# Shaping a minibinder against a DNA repair methyltransferase

Our target was methylated-DNA--[protein]-cysteine S-methyltransferase from Pseudomonadota, an enzyme that repairs alkylated DNA. The site spanned several helices and loops, where small alanines and glycines sit among long, charged arginines.

Here is the target: MKTLSTATFKYDFRAPGSQVEGPVRYAIGQTVLGKVLVARSQRGVCAIFLGEDEPALRDQLIAEFPDAETRADQALLARELNQVVGFIDKDTAEGVINLDIGGTAFEQKVWHALCGIPAGKTRSYGDVARDLGVPEAVRAVAGACAANVLAIAIPCHRVVRRDGSISGYRWGVERKRALLAGEAGAEPAA

And here is the starting binder, 66 residues long: MSEEEKAMLKALKAYRKALKDASENAKAIIAIFNAFMDFLRKNFPDFFSDDDDDFIDAFFKLYRLQ

Here is the predicted structure of the unmutated complex.
Amino acid sequence: MKTLSTATFKYDFRAPGSQVEGPVRYAIGQTVLGKVLVARSQRGVCAIFLGEDEPALRDQLIAEFPDAETRADQALLARELNQVVGFIDKDTAEGVINLDIGGTAFEQKVWHALCGIPAGKTRSYGDVARDLGVPEAVRAVAGACAANVLAIAIPCHRVVRRDGSISGYRWGVERKRALLAGEAGAEPAA
Amino acid sequence: MSEEEKAMLKALKAYRKALKDASENAKAIIAIFNAFMDFLRKNFPDFFSDDDDDFIDAFFKLYRLQ
């Protein structure tokens, strides 16, 4: 199976705990995994959400950026939305998506480590905690995965339990299962 | 949204603020997570069980509820 590699994410971490700059603009599109919301700040794409309900996706965006004005702008986000949809649907897409990544200091450390997990590979929550030098923080690593606002681009779906079983996923366990299956080229999980 | 769901989201907001204030302090982060886990299990037992796998699934769903 072919792994999509045409979209390149450029990871830019803001100062921990800092706010996004300027208004947050967003667009919603359709993928094989359901609807996707892609949002950007002045600095870059700051949110990628998956779901079924457009009002719920918008409400989640507002909740994540409560100090920013949010508004829909399909035209402004057309390129980024098409790239994200193409990445999810395994279509060819070109270009670089600049990411504007916030979060707490701990979340940023976890997310940075996740970005090193290649498609087709997984790590356990314990592996990530050990890599960070805090092996006792296994559950806190899972907490940081739950807080991930950049689905796909920060690959928290590639973090699994030590025995390989799929744990929770902010966007639904079935989407996590589908993502892992597509990246491995393996048959869907039974 | 139910009254329970509103209460859980308010608690999630407080938890996330505490994590932000803890910055890079690993001991504080672990303590804050463990305290939040205990709080959720005690106050919302219909949503958060004693089973770790079920708890983690519910914890991820809490972020979707926002």

Every structure and outcome here came from computation, and none was tested experimentally. Each variant was built on, and compared with, the best design so far, which we'll call the template.

## 1. E3K and R64Q

The binder bearing E3K and R64Q was predicted to engage the target less tightly than the template. Binder position 3 made no steady contact either way. In helix 3, Arg64 had rested against target Arg170 and Trp171, whereas the shorter glutamine reached only Arg170, a possible reason for the decline.

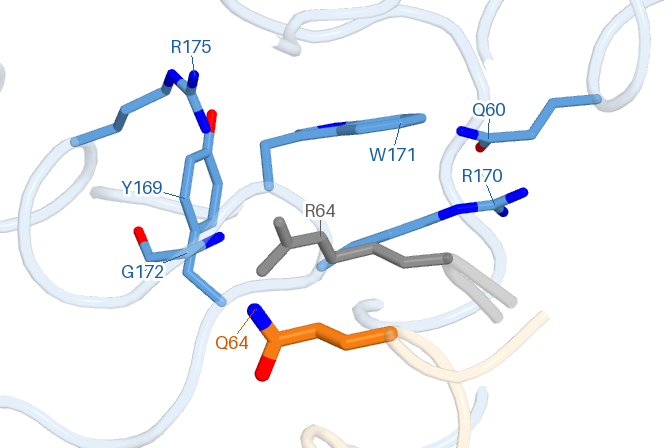
R64Q near target Arg170 and Trp171, with the old side chain gray, the new one orange and target residues blue. Dashes in these pictures mark polar contacts in a single prediction; the text counts only contacts that most of the models share.

## 2. A26P, I29Y, F33M and D53E

Next came A26P, I29Y, F33M and D53E, and predicted binding improved. In binder helix 2, Pro26 settled against target Ala105, Phe106 and Lys109. Ile29 had touched just target Phe106; tyrosine added Thr104, Ala140 and a hydrogen bond to Glu107. Binder Met33 shifted from target Arg139 toward Gly143, and Glu53 traded a salt bridge with target Arg161 for a hydrogen bond to the Arg162 backbone.

Broader packing probably helped, though we can't divide the credit. This became the template, and its Arg64 now hydrogen-bonded to the backbone of target Arg170 and Trp171.

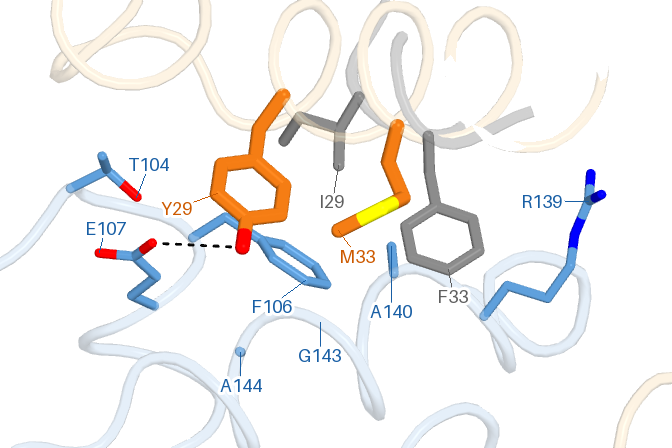
I29Y and F33M among target Phe106, Glu107, Ala140 and Gly143.

## 3. E53D and F60M

With E53D and F60M present, the binder's predicted hold stayed about the same, so we kept the template. The shorter Asp53 lost the hydrogen bond to target Arg162. Binder Phe60 had covered target Cys145, Ala146, Gly168, Tyr169 and Arg170, and methionine retained all but the last, suggesting that an aromatic ring was dispensable.

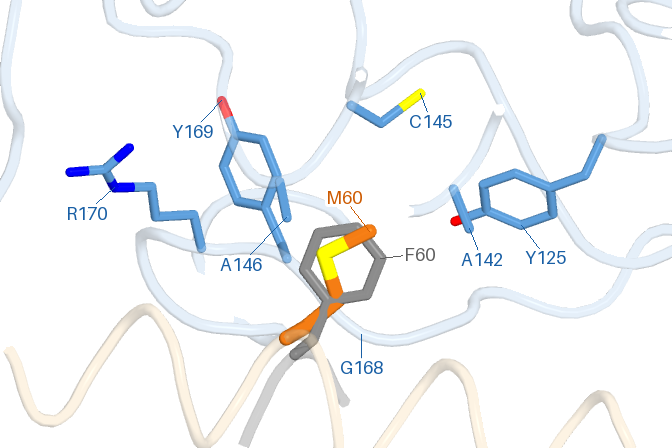
F60M beside target Cys145, Ala146 and Tyr169.

## 4. I56A and R64W

The variant carrying I56A and R64W was predicted to bind far less tightly. Binder Ile56 had nestled against target Tyr125 and Ala142, which alanine hardly reached. Tryptophan still leaned on target Arg170 and Trp171, but without arginine's backbone hydrogen bonds. Either loss could have mattered.

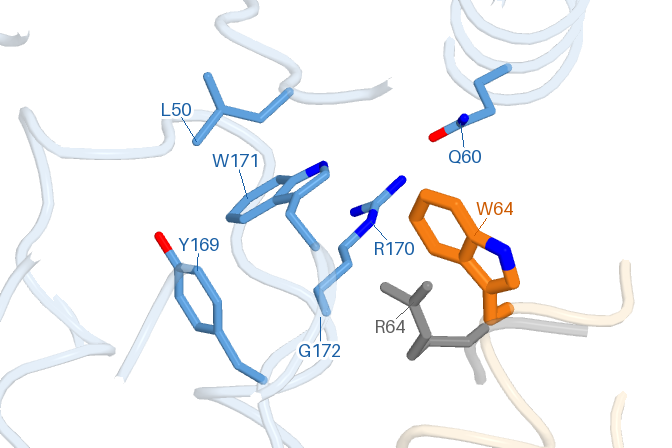
R64W beside target Arg170 and Trp171.

## 5. L19F and R64K

L19F and R64K brought a decline in modelled binding. Binder position 19 only brushed target Thr104, before and after. Lys64 kept the positive charge but lost the backbone hydrogen bonds and most of the packing, hinting that arginine's branched, hydrogen-donating tip mattered more than its charge.

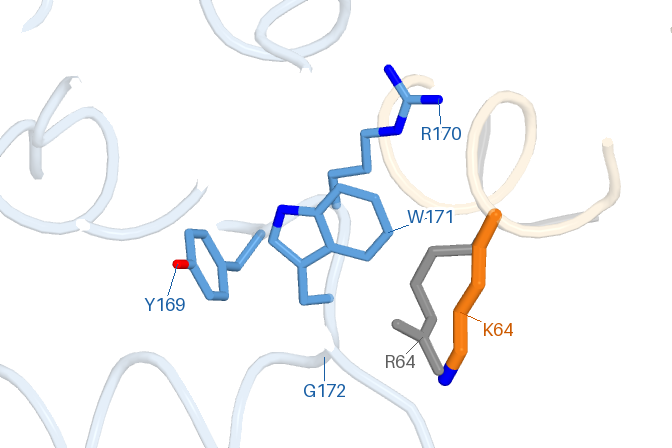
R64K near target Arg170 and Gly172.

## 6. E3K, E24G, E53D and R64Q

With E3K, E24G, E53D and R64Q, the hold was expected to loosen. Binder positions 3 and 24 had little contact to lose. Asp53 and Gln64, however, both gave up hydrogen bonds to the target backbone, a plausible cost of shortening those side chains.

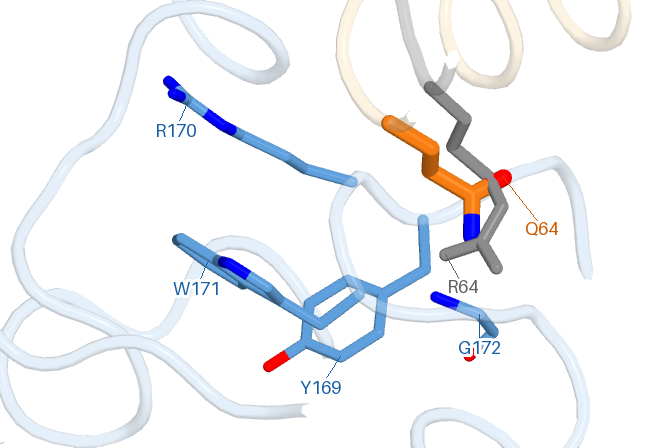
R64Q next to target Arg170, Trp171 and Gly172.

## 7. E24W and Y29F

The binder bearing E24W and Y29F engaged the target far less tightly in the prediction. Its Trp24 found new packing on target Phe106, Lys109 and Val134, but its Ser23 lost a backbone hydrogen bond to target Ala105. Lacking tyrosine's hydroxyl, binder Phe29 lost the bond to target Glu107 and kept only Phe106. Extra greasy surface apparently couldn't compensate.

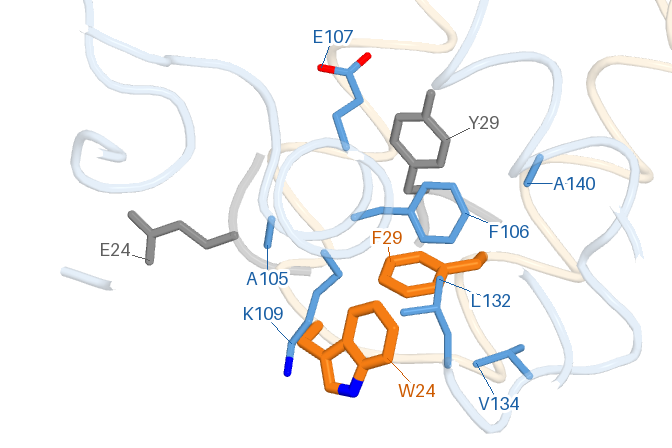
Y29F and E24W around target Phe106, Glu107 and Lys109.

## 8. S23A and R41I

We then come to S23A and R41I, which improved predicted binding. In the binder's loop, Ala23 kept serine's contact with target Thr104 and its backbone bond to Ala105. Binder Arg41 had sat close to target Arg139, positive against positive, so the neutral isoleucine may have relieved repulsion. Both mutations joined the template.

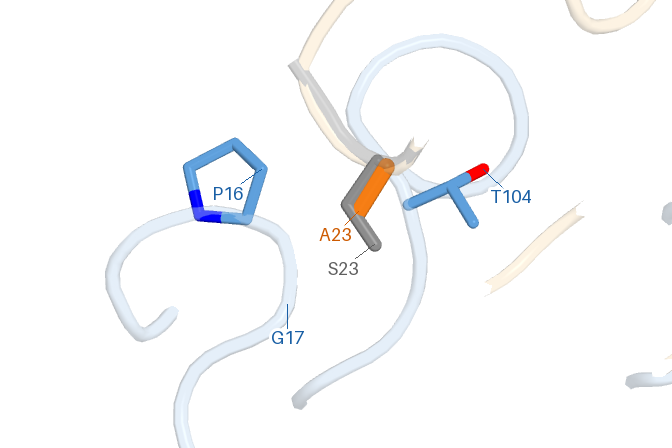
S23A near target Pro16, Gly17 and Thr104.

## 9. L19A and F60I

Given L19A and F60I, the modelled hold loosened sharply. Binder position 19 had only grazed the target. Ile60 retained target Gly168, Tyr169 and Arg170 but left Cys145 and Ala146, while binder Tyr29 slipped off target Ala140. We can't tell which change was responsible.

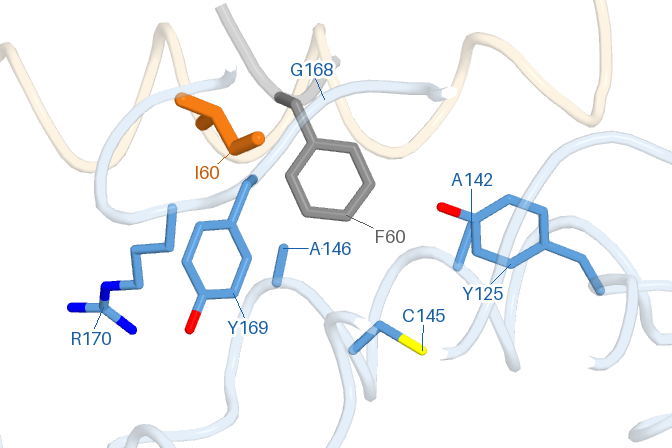
F60I near target Cys145, Ala146 and Tyr169.

## 10. F60I and R64Q

The variant with F60I and R64Q was predicted to bind much less tightly. Binder Ile60 again missed target Cys145 and Ala146, and Gln64 scarcely reached target Arg170, forming neither backbone hydrogen bond. Two neighboring contact points on helix 3 had thinned at once, perhaps explaining the drop.

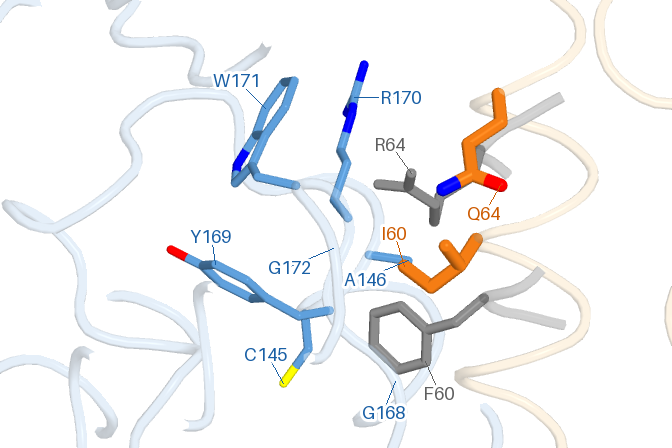
F60I and R64Q along target Gly168 through Gly172.

## 11. A23Q, E24F, D51W and F60H

A23Q, E24F, D51W and F60H produced a large decline in computed binding. Binder Gln23 and Phe24 picked up target Gly17 and Pro16, respectively, while Trp51 stayed peripheral. The more polar His60 lost target Cys145 and Arg170, and binder Glu53 lost its backbone partner. The added bulk seemingly bought little.

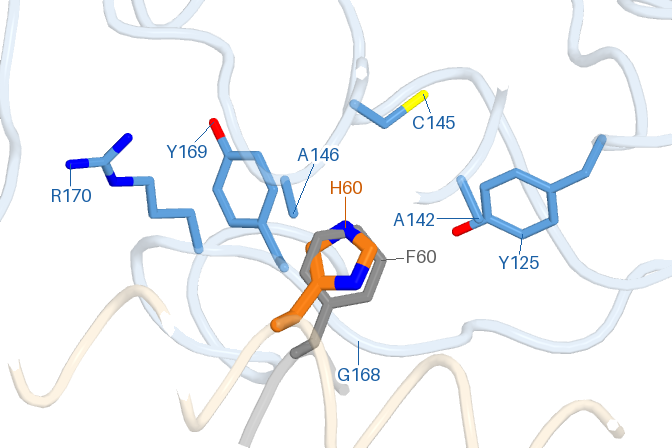
F60H beside target Ala146, Gly168 and Tyr169.

## 12. A31S and F60I

With A31S and F60I, the predicted hold weakened greatly. Binder position 31 made no steady contact, and Ile60 gave up target Cys145 and Ala146 as before. Notice, though, that binder Asp50 and Asp52 also lost contacts with target Arg139, so the trouble may have extended beyond the mutated positions.

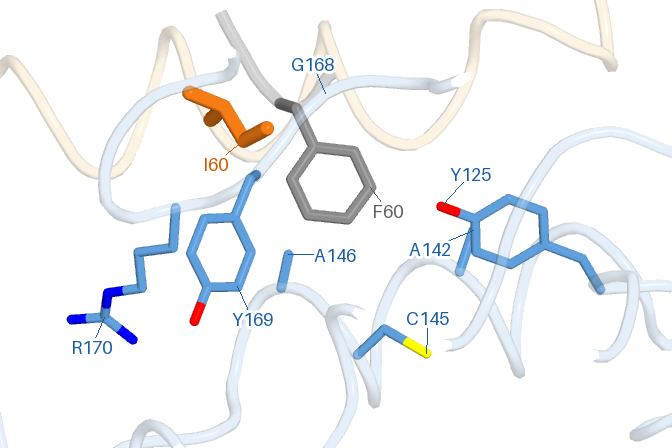
F60I among target Ala146, Gly168, Tyr169 and Arg170.

## 13. D50N, F60T, Y63F and R64M

The binder bearing D50N, F60T, Y63F and R64M was expected to engage far less tightly. Its Asn50 preserved a backbone bond to target Arg139. But its Thr60 kept only target Gly168 and Tyr169, Phe63 let go of target Arg170, and Met64 could not donate arginine's hydrogen bonds. Those losses along helix 3 probably added up.

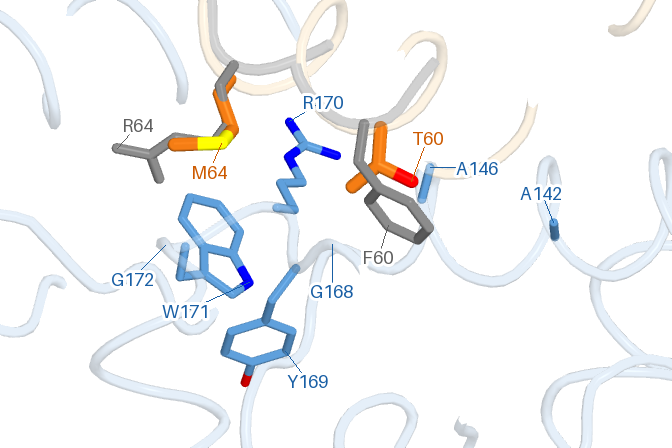
F60T and R64M near target Tyr169, Arg170 and Gly172.

## 14. A23N, D51W, F60W and R64Y

After A23N, D51W, F60W and R64Y, modelled binding fell steeply. Binder Asn23 added target Gly17, Trp51 remained marginal, and Trp60 exchanged target Cys145 for Ser167. Binder Tyr64 bonded to the target backbone at Tyr169 instead of Arg170 and Trp171, and binder Arg16 lost its salt bridge to target Glu64. Larger rings may have disturbed the fit.

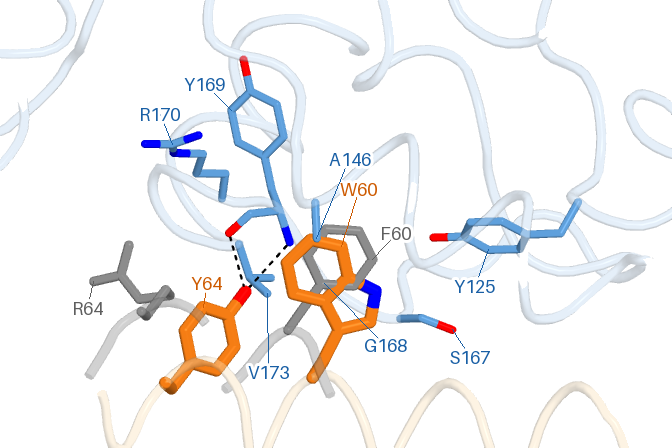
F60W and R64Y around target Ser167, Tyr169 and Arg170.

## 15. M37S and F60I

With M37S and F60I present, the hold was predicted to tighten, and this became the template. Binder Met37 had simply lain against target Arg139; serine hydrogen-bonded to it. Binder Ile60 touched only target Gly168 and Tyr169. Since F60I had appeared in three much poorer variants, the serine seems the likelier source of the gain, although neither mutation was tried alone and the contacts don't fully explain the reversal.

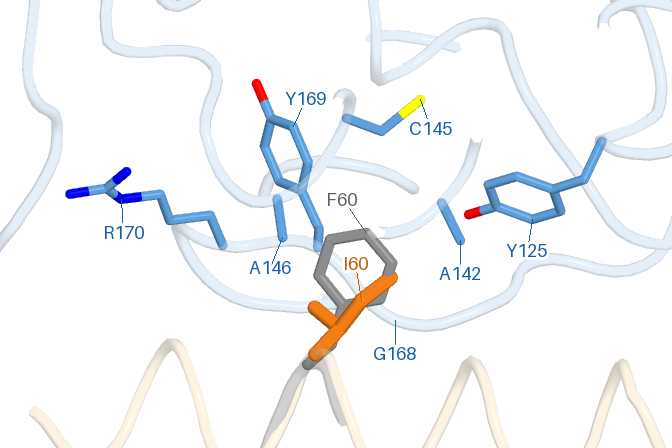
F60I next to target Gly168 and Tyr169.

## 16. Y15F, A23G, D50S and I56L

The variant bearing Y15F, A23G, D50S and I56L was predicted to engage far less tightly. Binder Phe15 lost a faint touch on target Gly143, Gly23 left target Thr104, and the uncharged Ser50 forfeited a salt bridge to target Arg139. Binder Leu56 added target Ala146, yet Arg64 lost its packing on target Arg170 and Gly172. The scattered losses presumably outweighed the gains.

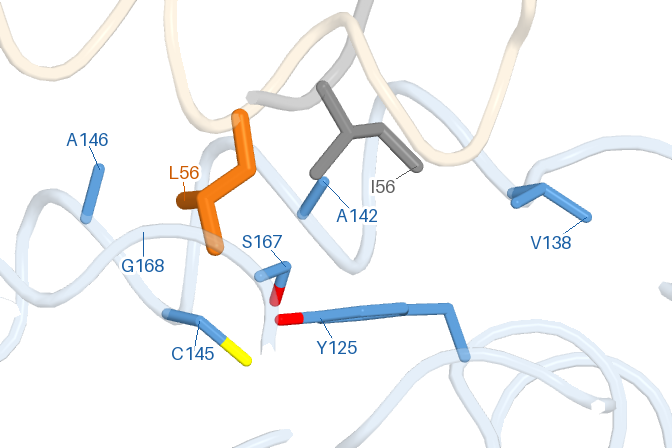
I56L among target Tyr125, Ala142 and Ala146.

## What this target wanted

The best design was variant 15, carrying S23A, A26P, I29Y, F33M, M37S, R41I, D53E and F60I. It was predicted to bind far better than the start, with a confidently modelled interface.

Here is its sequence: MSEEEKAMLKALKAYRKALKDAAENPKAYIAIMNAFSDFLIKNFPDFFSDDDEDFIDAFIKLYRLQ

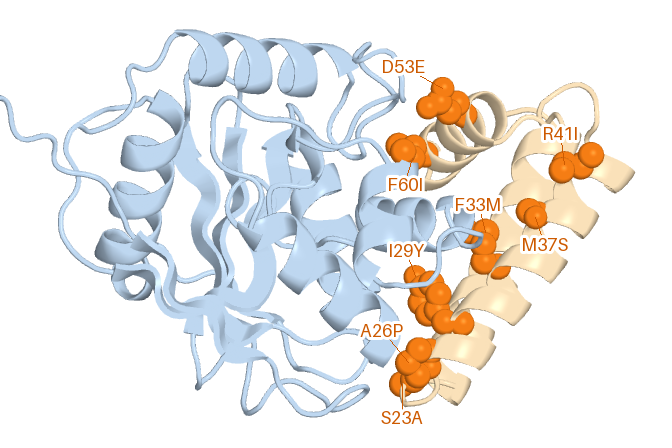
The final complex, with the target pale blue, the binder pale orange and side chains that differ from the start as orange spheres.

Remembering that mutations always came in groups, what did the predictions favor? Around target Phe106, they favored the binder's Pro26, Ile30 and Tyr29, whose hydroxyl could reach target Glu107, with Ala23 bonding backbone to backbone nearby. Target Arg139 and Arg161 suited polar and acidic partners: binder Ser37, Asp50 and Asp52 for the first, and Glu53, Asp54 and Asp57 for the second. A neutral residue was preferred to arginine at binder position 41.

Along binder helix 3, they favored nonpolar packing from Ile56, Phe59 and Tyr63 over target Ala142, Ala146 and Ala147. Binder position 60 accepted phenylalanine, methionine or isoleucine, depending on the accompanying mutations. Binder Arg64 supplied hydrogen bonds to the target backbone, and every variant replacing it fared worse. The predictions argued against sacrificing such bonds, trimming packed side chains to alanine or glycine, and adding large rings at the interface's edge.